Fitting a helical minibinder to a Streptomyces SH3b domain

A surface that mixes greasy side chains with an acidic group and exposed backbone poses two problems at once. A binder has to cover the nonpolar parts closely, and it has to offer partners to any polar groups it cuts off from water. An 87-residue minibinder faced such a site on an SH3b domain-containing protein from Streptomyces.

Target sequence: MRSHLVGGLVAAGAALCGLAASPASAWTGSYVSSNSGYAYVRGAATTNSAIIGKAPNGRMVDMMCYKDGQWAQGNYWTNRWYYSTVQSNGTNNWIGFVHASLVAKPTRVPPC

Starting binder: DNSPEEVIRAVEEIIREVEELAKKPGPTVPQVLQIALNVAKRRGISKENFPRIFVALYRRIDSAKSSEEIIRRALEALREYIRRLRQ

Predicted starting complex, target first:
Amino acid sequence: MRSHLVGGLVAAGAALCGLAASPASAWTGSYVSSNSGYAYVRGAATTNSAIIGKAPNGRMVDMMCYKDGQWAQGNYWTNRWYYSTVQSNGTNNWIGFVHASLVAKPTRVPPC
Amino acid sequence: DNSPEEVIRAVEEIIREVEELAKKPGPTVPQVLQIALNVAKRRGISKENFPRIFVALYRRIDSAKSSEEIIRRALEALREYIRRLRQ
Repeated sequence: MRSHLVGGLVAAGAALCGLAASPASAWTGSYVSSNSGYAYVRGAATTNSAIIGKAPNGRMVDMMCYKDGQWAQGNYWTNRWYYSTVQSNGTNNWIGFVHASLVAKPTRVPPC
Repeated sequence: DNSPEEVIRAVEEIIREVEELAKKPGPTVPQVLQIALNVAKRRGISKENFPRIFVALYRRIDSAKSSEEIIRRALEALREYIRRLRQ
């Protein structure tokens, strides 16, 4: 078993992300968009660091900075990770690293 | 969209909340960053300004080795940020 996956395995939920994203909020910023249907929010820029949260597709992402860490295959192969706040299930957002391939409409951010 | 004074007031509030956190045992890096996020959101700090505050803070505290060092470095970073805005 490989633990290098950044957001889980292939391919079930991709068709559903658009349905859940009815735009009551009219958000036009960055969001989670993973072929596996979700992204982990992690404590470090690696696939074996603590999982802070599991964000379904469509969750808002406010990117703060990037770090080039572990190479991993998300939607594509990259070592770039975004230290971000990510819409959680509760009142406080998750803060942590998200693999860059899992963030749609990324913004320009400085290196961490 | 933020005036320098609006940013200064937000950072001053972050400082006060970090000082309150310091009165409790075991401050952590995520707790300090969460304070900065919450204050910035509450005060309407723009998407252009907040990452600059956040990175200035994060770079100083992410490698700190004790709770005391986290607090000291956080306060130093936030006060320096204000100082630069006032120049």

At the start, the binder's second helix set L33 against the target's Y83, Q34 against its N92 and I95, and L37 against its T85. From the third helix, binder residues F50, P51, F54, V55 and Y58 covered a patch formed by target M64, C65, Y83 and C112, while binder R59 reached the backbone at the end of the target chain.

Every structure and binding outcome here was computed, and none was measured. Each step made one or two replacements in the running best and was compared with it.

Step 1. Carrying R59F, the binder was predicted to be far weaker than the starting design. The arginine, on helix 3, had hydrogen-bonded to the backbone of target P111 and C112. A phenylalanine side chain cannot make those bonds, which may be why no reliable binding pose emerged. R59 stayed.

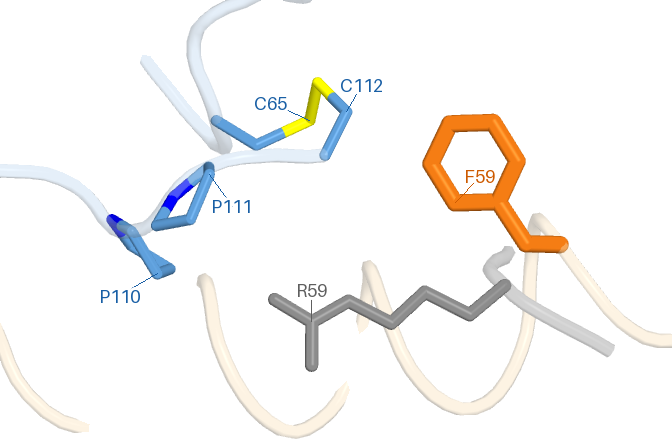
R59F near target C65, P110, P111 and C112, with the old side chain in gray, the new one in orange and target residues in blue. Here and below, any dashes link polar atoms that lie close in one sampled model; the text follows the consensus of the predictions, so the two can differ.

Step 2. With P30L and K47R in place, predicted binding rose. On helix 2, the proline had made no steady contact, whereas leucine rested on target I95. On helix 3, a lysine that grazed target W27 became an arginine forming a salt bridge with target D62. Either the nonpolar contact or the charge pair could have helped, and both replacements entered the running best together.

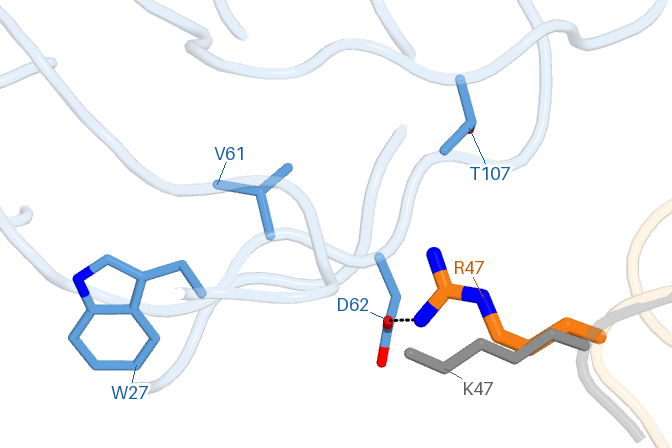
K47R beside target W27, V61, D62 and T107.

Step 3. Within the binder, the Y58R change decreased its computed affinity for the target. This helix 3 tyrosine had touched target Y83 and C112. Arginine kept only Y83, and binder F54 lost contact with target I95. A flexible, charged chain probably covered this spot less well than a ring, and Y58 was retained.

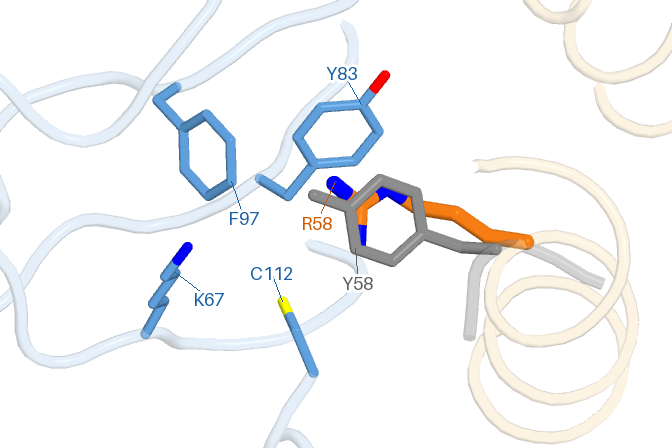
Y58R with target K67, Y83, F97 and C112.

Step 4. With P51Y, the modelled association with the target seemed to deteriorate sharply. The helix 3 proline had sat against target M64, and the tyrosine variant could not be placed with confidence. A broad, rigid ring may have been hard to accommodate there. The replacement was dropped.

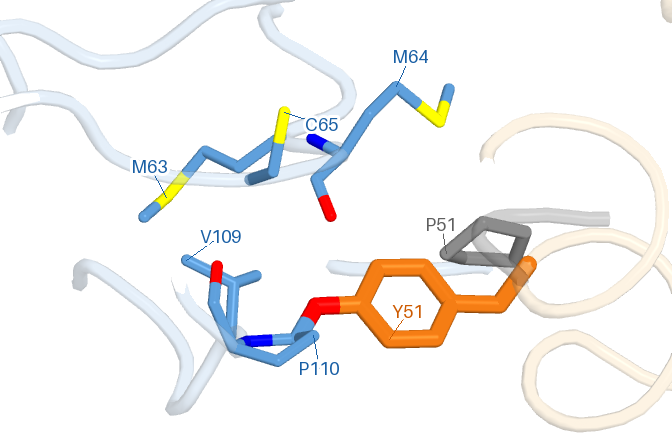
P51Y near target M63, M64, C65, V109 and P110.

Step 5. Once given R59I, the binder was expected to hold the target much less strongly. Arginine had leaned on target C112 and hydrogen-bonded to the backbone of P111 and C112. Isoleucine gave no convincing pose and was discarded. Two differently shaped nonpolar residues had now fared alike, suggesting that the hydrogen bonds mattered.

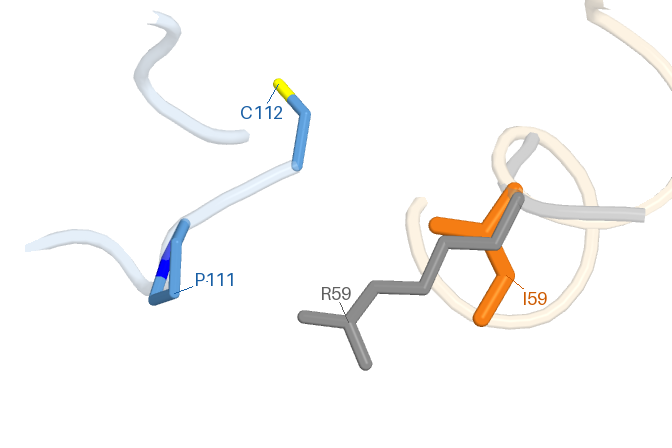
R59I next to target P111 and C112.

Step 6. Against the target, K41L with Y58F made for a much worse binder in the prediction. The helix 2 lysine had only brushed target N93, and leucine found no steady partner. Phenylalanine kept the tyrosine's contacts with target Y83 and C112. These contacts did not explain so large a drop, nor could the lost charge be separated from the lost hydroxyl. Neither replacement was kept.

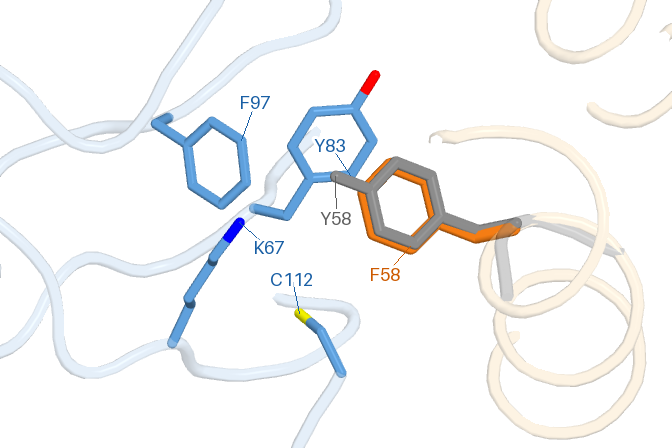
Y58F among target K67, Y83, F97 and C112.

Step 7. Carrying F54Y, the design was modelled as a far weaker binder than the running best. The helix 3 phenylalanine had nestled among target M64, Y83 and I95, and adding one hydroxyl left no dependable pose. Burying a polar group in that nonpolar patch was plausibly costly. F54 remained.

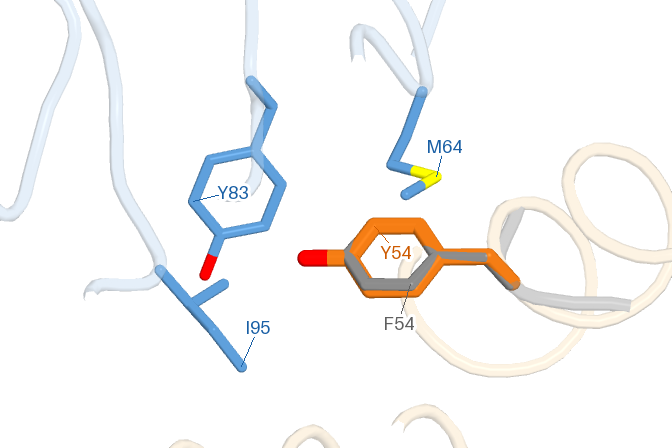
F54Y, with the variant laid onto the earlier design's pose, beside target M64, Y83 and I95.

Step 8. With R47Q in place, computed binding rose. The salt bridge from this position to target D62 disappeared, but glutamine lay against target W27 and T28 and hydrogen-bonded to the T28 backbone. Binder K41 took over the D62 salt bridge and touched W27, while binder I45 gained a backbone hydrogen bond to W27. These gains apparently outweighed the loss of target I95 contacts by binder L37 and F54, and Q47 joined the running best.

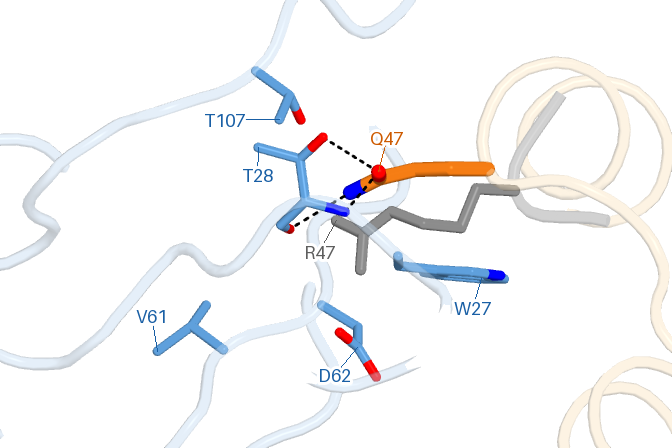
R47Q with target W27, T28, V61, D62 and T107.

Step 9. Within the binder, P51L and R59M together greatly decreased predicted affinity. Proline had touched target M64 and P110, and arginine had bonded to the backbone of target P111 and C112. The variant had no trustworthy pose and was set aside. Given the earlier results at position 59, losing arginine may have been enough, so the effect of leucine remained unknown.

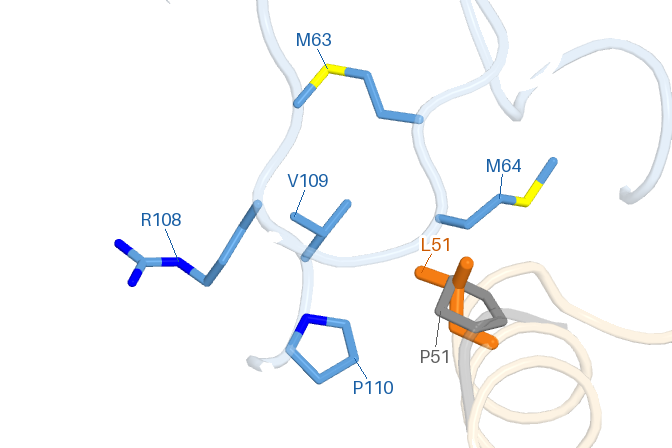
P51L near target M63, M64, R108, V109 and P110.

Step 10. With Q47S, the predicted association seemed to deteriorate badly. Serine only grazed target T28, giving up glutamine's backbone hydrogen bond there and its contact with target W27. The bond from binder I45 to W27 also went, although binder L37 regained target I95. Serine was probably too short to engage this loop, and Q47 stayed.

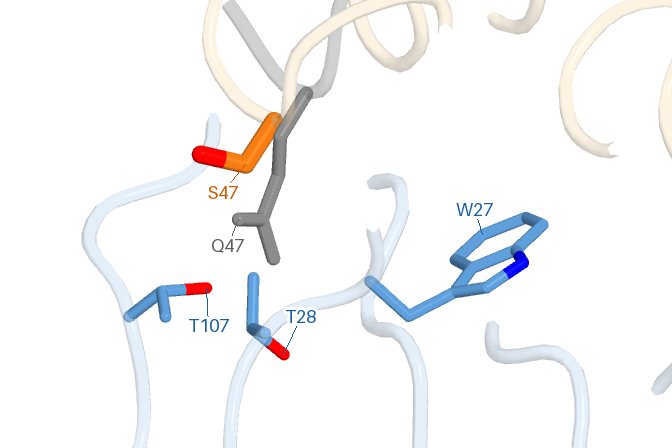
Q47S beside target W27, T28 and T107.

Step 11. Edited by Q34E and K41Q, the binder was expected to bind much less strongly. On helix 2, glutamate kept the contact with target I95 but lost N92. Position 41 gave up target W27 and the D62 salt bridge for glancing contacts with target P23 and S25. The pose shifted: binder I45, Q47 and F50 all lost their hold on W27, while binder L37 gained target I95 and binder F54 gained target C65. Leaving W27 may have been the main cost, but neither replacement could be blamed alone, and both were dropped.

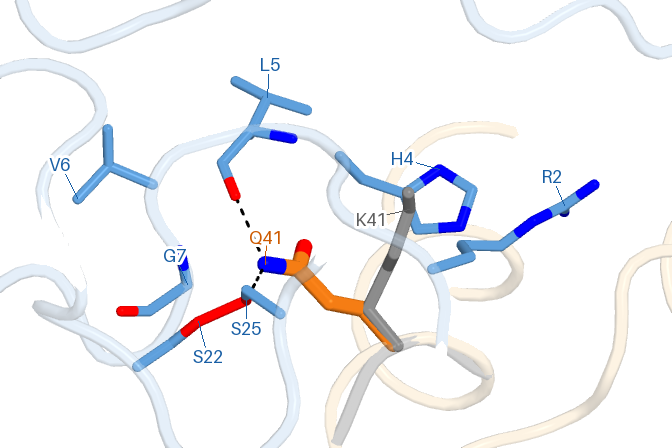
K41Q, with the old binder laid onto the new pose, near target residues including R2, H4, S22 and S25.

Step 12. Against the target, Y58E made for a far worse predicted binder. Tyrosine's ring had covered target Y83 and C112, whereas glutamate yielded no confident placement. A short acidic side chain likely offered too little nonpolar surface and was costly to remove from water. The running best was unchanged.

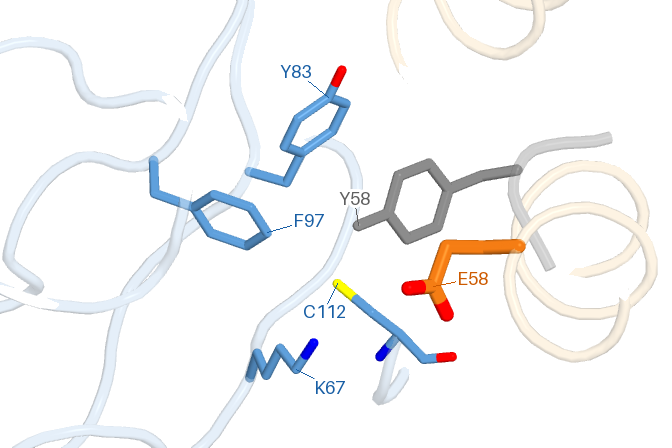
Y58E with target K67, Y83, F97 and C112.

Step 13. Carrying V55I, the binder was computed to be much weaker than the running best. The helix 3 valine had touched target C65. Isoleucine kept that contact and added target P110, while binder L37 reached target I95 and binder Y58 hydrogen-bonded to target K67. These added contacts left the drop unexplained, and the replacement was not kept.

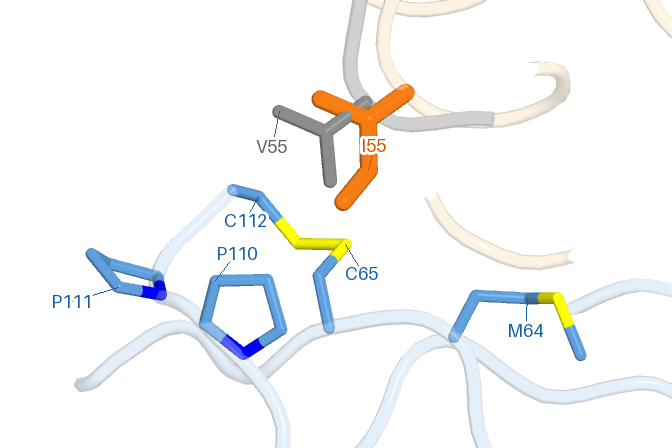
V55I among target M64, C65, P110, P111 and C112.

Step 14. With V55S in place, modelled binding fell steeply. Where valine had met target C65, the small polar serine gave no reliable pose. Together with the isoleucine result, this suggested a narrow preference for a compact nonpolar side chain. V55 stayed.

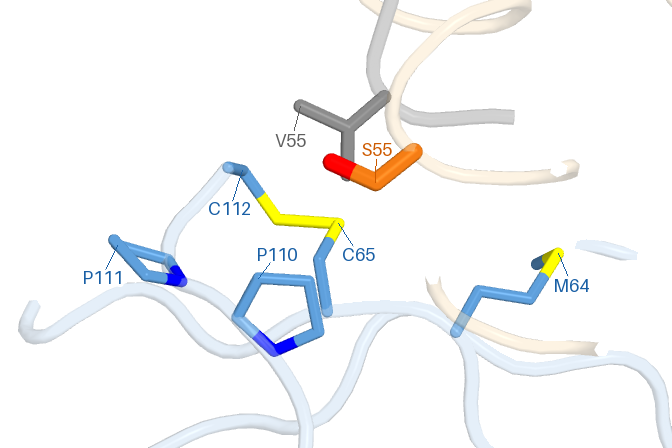
V55S near target M64, C65, P110, P111 and C112.

Step 15. Within the binder, the P51R change greatly increased its predicted affinity. Proline had touched target M64 and P110, and arginine touched only M64. Elsewhere, binder L33 gained target I95, binder L37 gained target N93, and binder Q47 hydrogen-bonded to target D62. Binder K41 lost its salt bridge to D62, and binder V55 left target C65. A flexible side chain, or the removal of proline's backbone constraint, may have let the helices settle differently. R51 was carried forward.

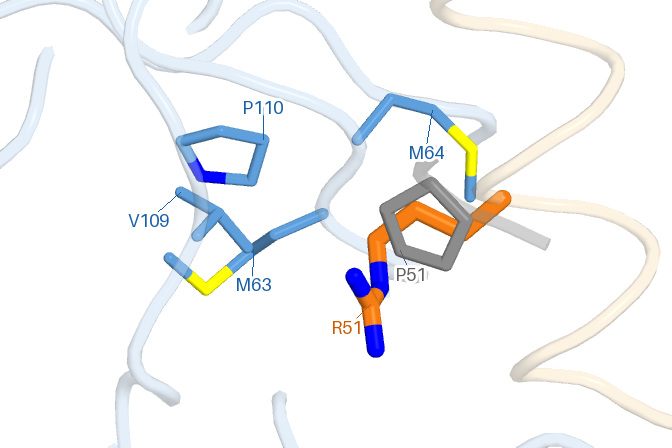
P51R beside target M63, M64, V109 and P110.

Step 16. With F54D, the computed association seemed to deteriorate severely. In the running best, phenylalanine lay against target M64, Y83 and I95, while the aspartate variant had no credible pose. Trading the ring for a charge probably suited this greasy patch poorly, and the replacement was rejected.

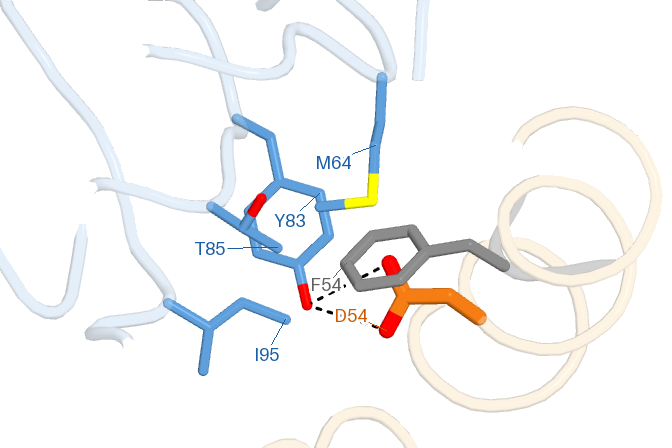
F54D with target M64, Y83, T85 and I95.

Step 17. After the replacement F54L, the binder was expected to bind less strongly. Leucine kept target M64 and Y83 but did not reach I95. Binder F50 gained target T85, but binder Q34 lost target I95, and binder L37 and I45 lost their links to target W27. Staying nonpolar appeared to soften the loss compared with tyrosine or aspartate, though the smaller side chain covered less. F54 was retained.

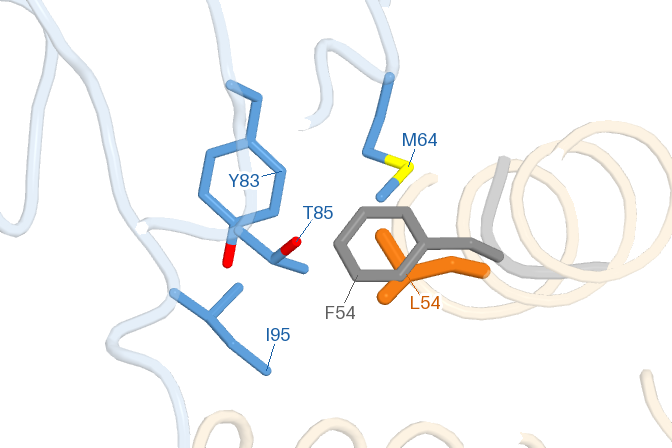
F54L among target M64, Y83, T85 and I95.

The best design overall came from step 15. It differed from the start by P30L, K47Q (by way of arginine) and P51R, and was predicted to bind far better, with a confidently modelled interface.

Final binder: DNSPEEVIRAVEEIIREVEELAKKPGPTVLQVLQIALNVAKRRGISQENFRRIFVALYRRIDSAKSSEEIIRRALEALREYIRRLRQ

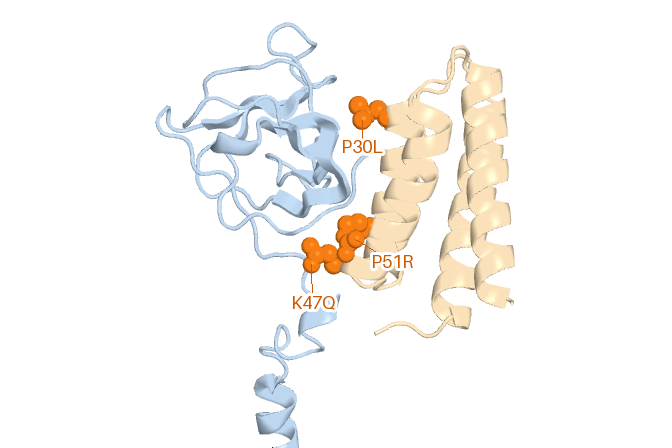
The whole final complex, with the target in pale blue, the binder in pale orange and the side chains that differ from the start as orange spheres.

The predictions favored a nonpolar core on the binder's third helix. That meant phenylalanine at 54 over target M64, Y83 and I95, valine at 55 against target M64 and P110, and tyrosine at 58 over target C65, Y83 and C112. Binder F50, L30, L33, Q34 and L37 extended the contact surface, though none was tested alone.

Around that core, they favored long polar side chains on the binder: arginine at 59 to bond with the backbone of target P111 and C112, glutamine at 47 to engage target W27 and D62, and arginine at 51 against target M64. Binder I45 added a backbone hydrogen bond to target W27.

They argued against a hydroxyl, an acid or a smaller side chain at binder position 54, a charge at 58, a nonpolar residue at 59, tyrosine at 51, serine at 47, and either isoleucine or serine at 55. Both paired replacements that removed binder K41 also fared poorly, though its own role was never isolated. Extra contacts alone did not reliably improve predicted binding.